# Side-chain replacements in a nanobody designed against a beta-lactamase hydrolase domain-containing protein

## The starting design and its pose

The starting design was a 120-residue nanobody (VHH), modelled on a beta-lactamase hydrolase domain-containing protein from Stutzerimonas nitrititolerans. All structures here were computed, and every outcome rests on a prediction rather than on a measured affinity.

Target sequence: MDIPIVRHDDAFATTGQLCLHDLDRVVAAGFRSILCNRPDGEGGAEQPGSEALSVRAEQLGLAFAYLPIPSVDVGEDEVRAFARVLELLPKPVLAFCRTGRRSSRLHERYLADFTSYAAPRVQESAC

Starting binder sequence: QVQLQESGGGLVQPGGSLRLSCAASGSISNSLILGWYRQAPGKQREQVATIIAGGSTNYADSVKGRFTISRDNAKNTVYLQMNSLKPEDTAVYYCNAEGFRSGYPSYDSWGQGTQVTVSS

Here is the predicted structure of the unmutated complex.
């Protein structure tokens, strides 16, 4: 794996921008999901589109979610959306933006805001 | 915030098929989660199928292999293709859209529901 990956815990890691050919290595590293936090178009024409990455991820059996976050200054709404998506994605999840900083900030805020006062969980429908 | 309207429900024999449609009043291309839920008489509403922005889908175990969720962003419509229907699938089916865009108000919109009845 040539891509620098920062593992935060057993379920979540972050990295910089992924390209189509990187996804084979993401599977080989044992990840089950990719979370794209980089807004499409942010890096111009050379940035791989989230849709193209999603199509390739599906071909490889990876789950894919697109949750664009334009700034490291994440608020409560961004963290809540992150938590909702993380609940639905198979683990471990590899999240990315341009450098990984936004994705890491989301996860840091998620751990601080949501896991420290977890309420009893209500069983949802099977999914 | 979008408004949702389901259609395509009806009476069908066991083993039959139906396709539900959910028309949205605005764009669904930026919705975070789009989904179908159902509620049978006397039961709690349960998740049937969802699409997360970016393409990942989830299905209840009871419908895997028989139901397919899809969307057409150009038509602002979400679909549920239901094949091999069983009496246990009888319920009111609801469309749901959870919207999120950084810097904008989020939303959690539900349709009015469409009845699906599977009976011989």
């Amino acid at each position: 794996m040539d891509i620098p990956i920062v593992r935060h815990d057993d379920a979540f890691a972050t990295t910089g921008q992924l390209c189509l050919h990187d996804l084979d290595r993401v599977v080989a590293a044992g990840f089950r999901s990719i979370l794209c936090n980089r807004p499409d178009g942010e890096g111009g024409a050379e940035q791989p589109g989230s849709e193209a990455l999603s199509v390739r991820a599906e071909q490889l059996g990876l789950a894919f979610a697109y949750l664009p976050i334009p700034s490291v200054d994440v608020g409560e709404d961004e963290v809540r959306a992150f938590a909702r998506v993380l609940e639905l994605l198979p683990k471990p999840v590899l999240a990315f933006c341009r450098t990984g900083r936004r994705s890491s900030r989301l996860h840091e805020r998620y751990l601080a805001d949501f896991t420290s006062y977890a309420a009893p969980r209500v069983q949802e429908s099977a999914c | 915030q979008v408004q949702l309207q389901e259609s395509g429900g009806g009476l069908v024999q066991p083993g039959g098929s139906l396709r539900l449609s959910c028309a949205a009043s605005g764009s669904i291309s930026n919705s975070l989660i789009l989904g179908w839920y159902r509620q049978a008489p006397g039961k709690q509403r349960e998740q049937v199928a969802t699409i997360i922005a970016g393409g990942s889908t989830n299905y209840a175990d009871s419908v895997k292999g028989r139901f397919t969720i899809s969307r057409d962003n150009a038509k602002n419509t979400v679909y549920l293709q239901m094949n091999s229907l069983k009496p246990e699938d009888t319920a009111v089916y609801y469309c749901n859209a959870e919207g999120f865009r950084s810097g904008y108000p989020s939303y959690d919109s539900w349709g009015q529901g469409t009845q699906v009845t599977v009976s011989s």

Residues are numbered sequentially along each chain, not by an antibody scheme. The binder lay across a target strand (Ala63 to Leu67) and a neighbouring helix (Asp77 to Leu88). Its CDR2 formed backbone hydrogen bonds with the strand, while Ile52 reached between strand and helix. In CDR1, Leu32 rested on the target's Ala81 and Val85, and Ile33 on Arg84 and Leu88. CDR3 contributed Glu98 and Phe100 along the helix, as well as Ser102, which touched the target's Pro70 and hydrogen-bonded to Glu78.

Each round made one replacement in the best design so far, called the reference, and was judged against it.

## CDR2 beside the target strand

Round 1 made G54A in CDR2, where the binder's Gly54 had hydrogen-bonded through its backbone to the target's Ser54. Predicted affinity decreased sharply. The variant could not be placed reliably on the target. Even a methyl group may have crowded this close approach, or the turn may have needed a backbone conformation that glycine adopts most easily.

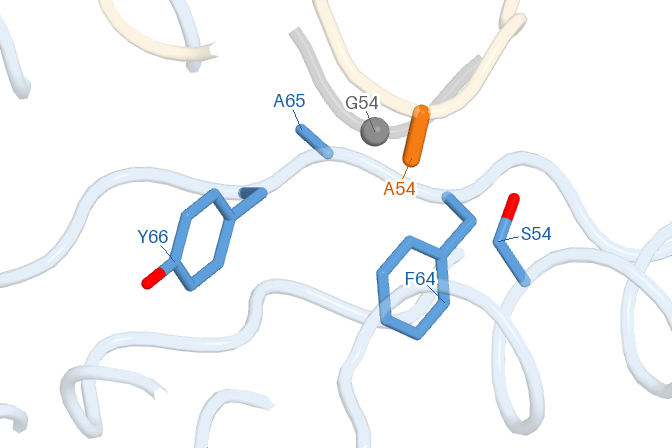
G54A laid onto the reference pose near the target's Ser54, Phe64, Ala65 and Tyr66, with the old side chain gray, the new one orange and target residues blue. Only one of the repeated predictions is pictured each time, with dashes for its possible hydrogen bonds; the text follows the consensus of the predictions, so the two can differ.

In round 2, G54D put a short acidic side chain on the same glycine facing the target's Ser54. This was predicted to diminish binding greatly. Again no dependable pose emerged. As uncharged alanine had also failed, the loss of glycine was a simpler explanation than the added charge.

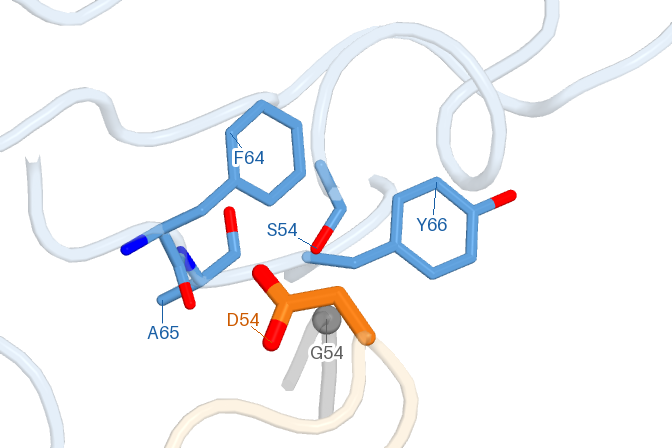
G54D laid onto the reference pose beside the target's Ser54, Phe64, Ala65 and Tyr66.

Round 3 tested G54R, a long, basic side chain at that backbone contact with the target's Ser54. Predicted affinity fell steeply. The binder shifted, and Arg54 formed a salt bridge with the target's Asp40, hydrogen-bonded to Ser50 and leaned on Tyr66. The binder's Ser56 also gained a hydrogen bond to the backbone of the target's Phe64. These additions apparently did not repay the loss of the original fit.

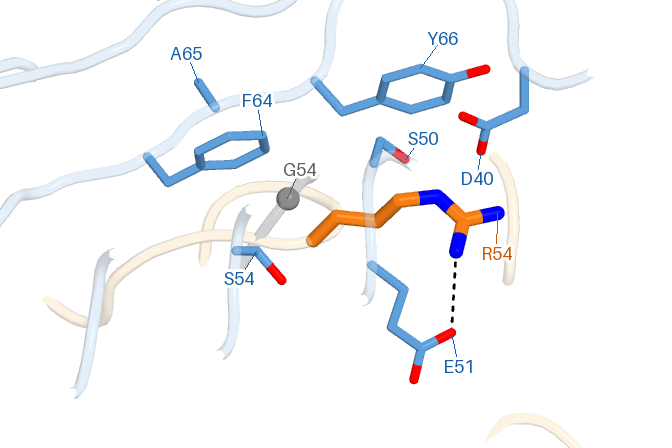
G54R with the target's Asp40, Ser50, Ser54 and Tyr66 among the residues drawn.

Round 4 introduced S56N at the binder's Ser56, whose backbone paired with that of the target's Phe64. A large decrease in predicted affinity followed. The complex had no trustworthy arrangement, so contacts offered no explanation. Asparagine often favors turn conformations and might have disturbed the pairing.

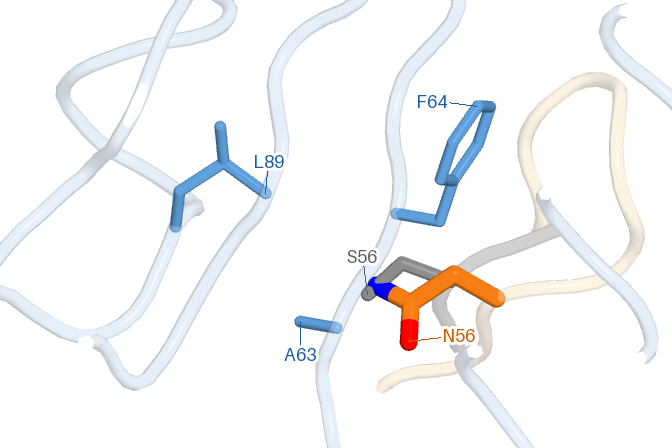
S56N laid onto the reference pose near the target's Ala63, Phe64 and Leu89.

## The CDR3 pocket and the periphery of CDR2

In round 5, F100Y added a hydroxyl to the binder's Phe100, which had nestled among the target's Leu67, Ile69, Asp77, Glu78 and Ala81. The replacement was predicted to diminish binding. Tyr100 retained only the Ala81 contact. The hydroxyl, which is costly to bury without a partner, probably kept the ring from seating in this pocket.

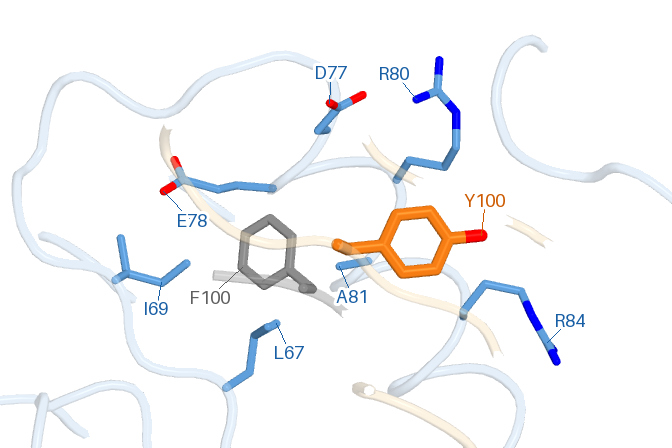
F100Y among target residues including Leu67, Ile69, Asp77, Glu78 and Ala81.

Round 6 made Y59M at the binder's Tyr59, a CDR2 residue with no persistent target contact. Predicted affinity decreased. Met59 did not engage the target either, but the binder's Ser56 exchanged its backbone pairing with the target's Phe64 for a different hydrogen bond to that residue's backbone. The effect was presumably indirect, with the ring having helped to support CDR2.

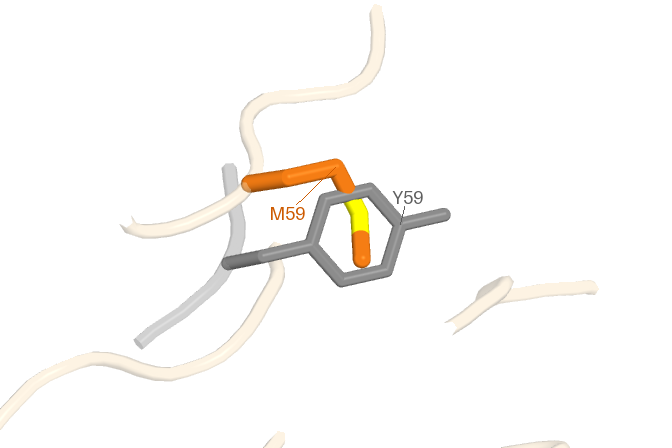
Y59M, with no target residue close enough to be drawn.

## The helix face and the groove beside it

Round 7 used E98Q to remove the charge from the binder's Glu98, the CDR3 salt-bridge partner of the target's Arg84. Predicted affinity dropped substantially. Gln98 still hydrogen-bonded to Arg84, and the binder's Leu32 gained contact with the target's Leu67. A neutral hydrogen bond seemed a poor substitute for the ion pair when little else compensated.

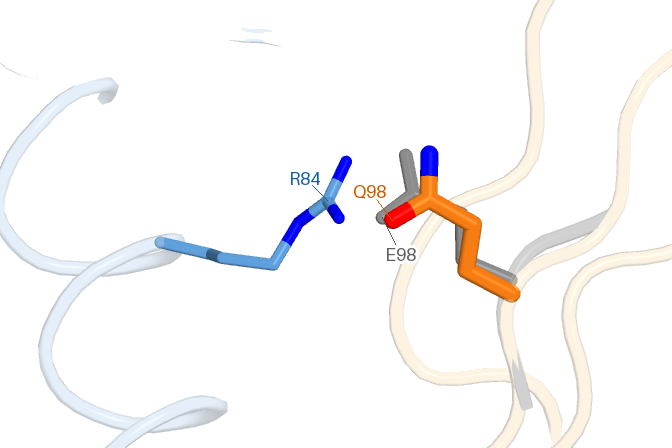
E98Q beside the target's Arg84.

In round 8, I52V shortened the binder's Ile52, which had been wedged against the target's Ala65, Val85 and Leu88. This was predicted to diminish binding severely. No convincing pose was found. Valine is only one carbon smaller, suggesting that this hydrophobic groove needed to be filled closely.

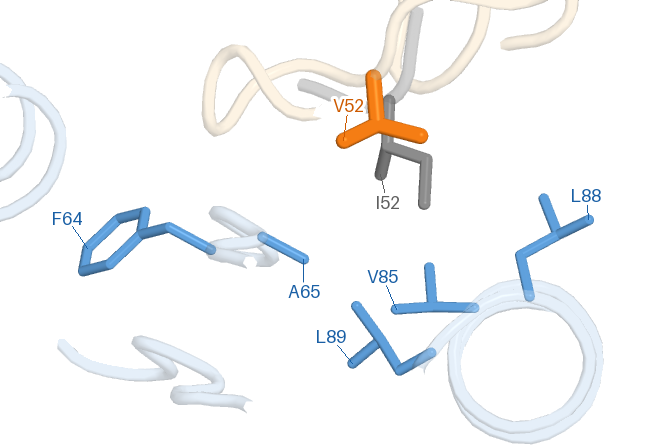
I52V laid onto the reference pose by the target's Phe64, Ala65, Val85, Leu88 and Leu89.

## The CDR2 turn, the pocket and the periphery

Round 9 placed a branched side chain, through G54V, at the glycine bonded to the target's Ser54. The decrease in predicted affinity was large. In a shifted pose, Val54 touched the target's Glu58 and the binder's Glu98 lay against Arg84. The binder's Ala53 and Ser56 lost their backbone bonds to the target's Tyr66 and Phe64, and Leu32 left Ala81. Small, acidic, basic and branched replacements had all fared badly, consistent with a need for glycine itself.

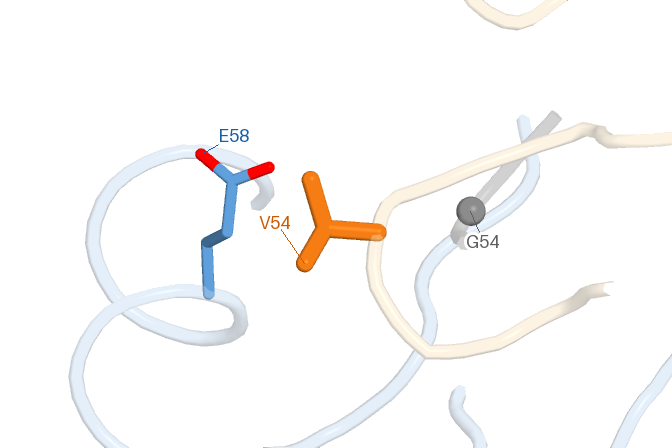
G54V near the target's Glu58, with the old binder laid onto the new pose.

Round 10 exchanged a ring for a flexible chain with F100M, at the binder residue enclosed by the target's Leu67, Ile69, Asp77, Glu78 and Ala81. Predicted affinity decreased markedly. The binding mode became uncertain. Together with the tyrosine result, this suggested that the pocket suited a flat, wholly nonpolar ring and that hydrophobicity alone was insufficient.

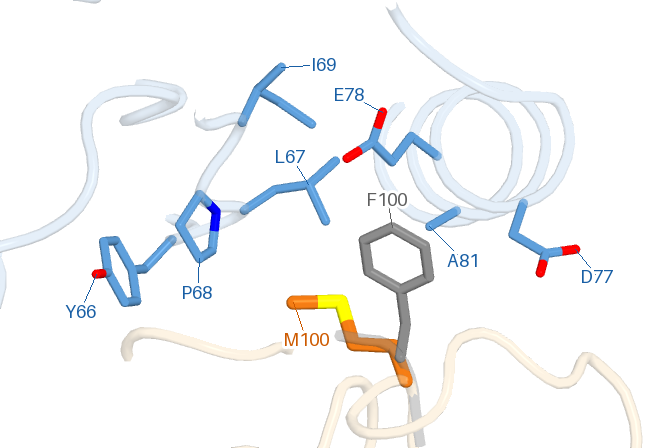
F100M among target residues including Leu67, Ile69, Asp77, Glu78 and Ala81.

In round 11, Y59F removed the hydroxyl from the binder's Tyr59, which lay away from the target. Predicted affinity was essentially unchanged, and the reference was kept. Phe59 likewise made no lasting contact. Set beside the methionine variant, this implied that the ring mattered and the hydroxyl did not.

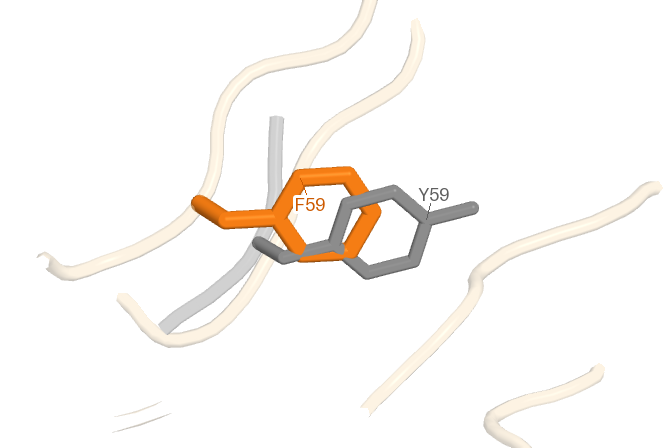
Y59F, with no target residue near enough to be shown.

## The target's Arg84 and the start of its strand

Round 12 made E98Y, putting an aromatic ring in place of the binder's salt bridge to the target's Arg84. Predicted affinity increased, and this variant became the reference. The pose shifted, with Tyr98 lying against the target's Ala81 and Arg84. The binder's Asp108 now formed a salt bridge with Arg84, and Leu32 reached the target's Leu67. Unlike glutamine, tyrosine covered the helix surface while another acid took over the charge pairing, a combination that plausibly explained the gain.

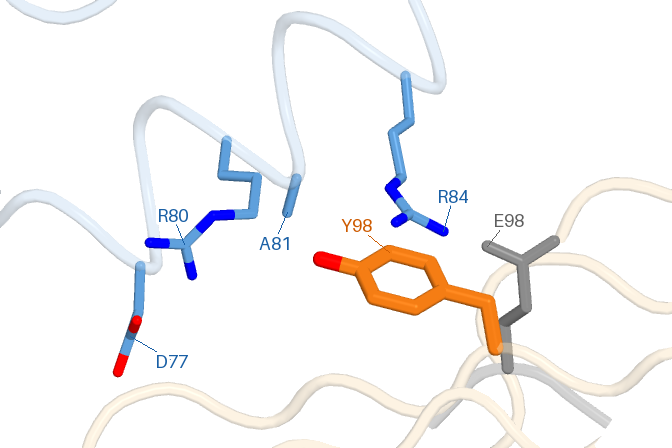
E98Y beside the target's Asp77, Arg80, Ala81 and Arg84.

Round 13 added S56F to the design carrying Tyr98, at the serine whose backbone paired with the target's Phe64. The replacement was predicted to boost binding and was carried forward into a new reference. Phe56 preserved the pairing and laid its ring on the target's Ala63, Leu89 and Pro90. It probably buried a nonpolar patch that small or polar side chains, such as serine and asparagine, were ill suited to cover.

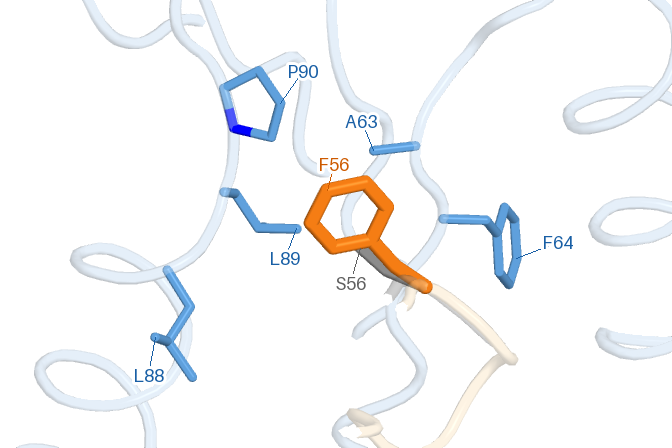
S56F with the target's Ala63, Phe64, Leu88, Leu89 and Pro90.

## CDR2 along the groove and strand

In round 14, I52W enlarged the binder's Ile52, which by then touched the target's Ala65, Val85, Leu88 and Leu89. Predicted affinity fell by a wide margin. Trp52 reached the same residues, but the binder moved: Leu32 lost the target's Ala81 and Val85, and Ile33 lost Arg84, although Asn96 gained a hydrogen bond to that arginine. The bulky ring likely pried CDR1 off the helix. Given the valine result, the groove appeared to accept only a narrow range of sizes.

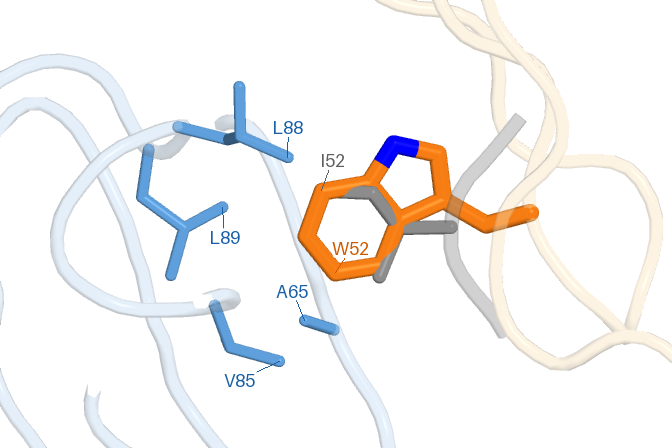
I52W against the target's Ala65, Val85, Leu88 and Leu89.

Round 15 tested N58L at the binder's Asn58, which only grazed the target's Leu88. There was no appreciable change in predicted affinity, and the replacement was not retained. Leu58 remained just as marginal, while the binder's Ile52 lost contact with the target's Leu89 and Ser102 no longer lay closely against Glu78. The position was probably too peripheral for added hydrophobicity to help.

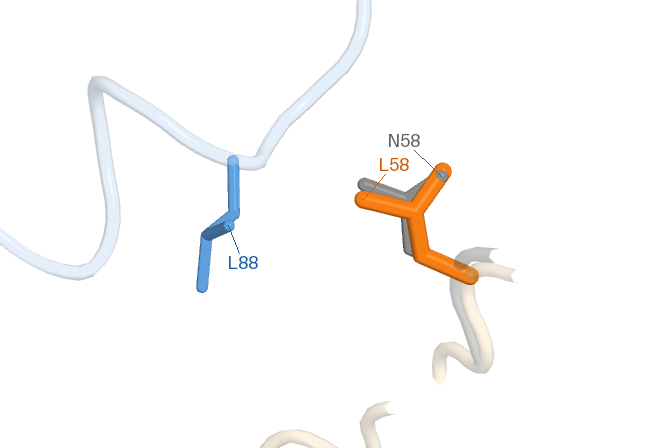
N58L near the target's Leu88.

Round 16 removed a methyl group with A53G, at the binder residue whose backbone paired with the target's Tyr66. This was predicted to diminish binding strongly. The pose shifted, and Gly53 paired with the target's Phe64 instead. The binder's Leu32 lost the target's Leu67, Ala81 and Val85, while Asn96 gained a hydrogen bond to Arg84. Added flexibility may have let CDR2 slip out of register with the strand.

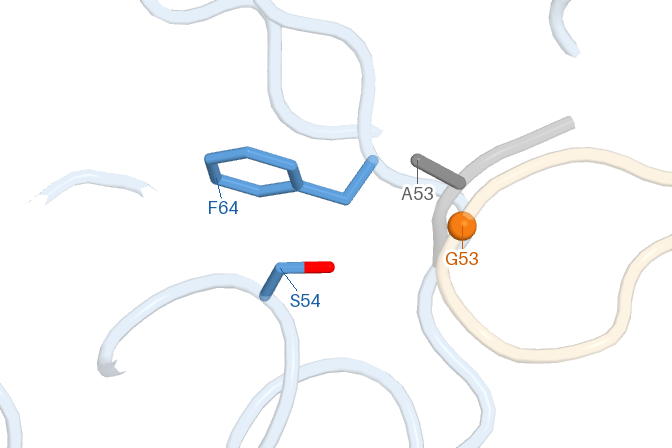
A53G near the target's Ser54 and Phe64, with the old binder laid onto the new pose.

## The final design and what the target favors

The best design overall was that of round 13, carrying E98Y and S56F. Its predicted affinity was far higher than that of the starting design, and its interface was modelled with confidence.

Final binder sequence: QVQLQESGGGLVQPGGSLRLSCAASGSISNSLILGWYRQAPGKQREQVATIIAGGFTNYADSVKGRFTISRDNAKNTVYLQMNSLKPEDTAVYYCNAYGFRSGYPSYDSWGQGTQVTVSS

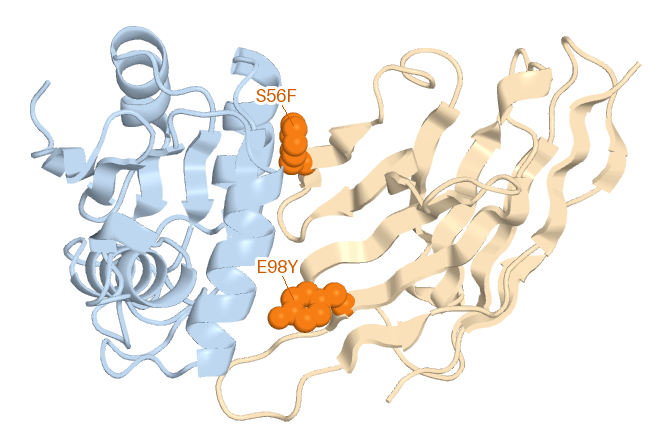
The final complex, with the target pale blue, the binder pale orange and the side chains that differ from the start as orange spheres.

Along the target strand, the predictions favored a CDR2 held in register by backbone bonds to Tyr66 and Phe64. This called for alanine at binder position 53, glycine at 54 and a phenylalanine at 56 covering the target's Ala63, Leu89 and Pro90. An aromatic ring at 59 seemed to support the loop from outside the interface.

Along the helix, they favored closely fitted nonpolar side chains: isoleucine at binder position 52 in the groove, and phenylalanine at 100 in the pocket by the target's Leu67 and Ala81. The target's Arg84 was best served by tyrosine at 98 with Asp108 as its charge partner. The binder's Leu32, Ile33 and Ser102 completed the interface, though they were never varied.

The predictions disfavored every side chain tried at binder position 54, glycine at 53, asparagine at 56, a smaller or much larger residue at 52, and tyrosine or methionine at 100. They also argued against methionine at 59 and against neutralizing Glu98 without compensation. New contacts were not enough when they came at the cost of the strand pairing or of CDR1's hold on the helix.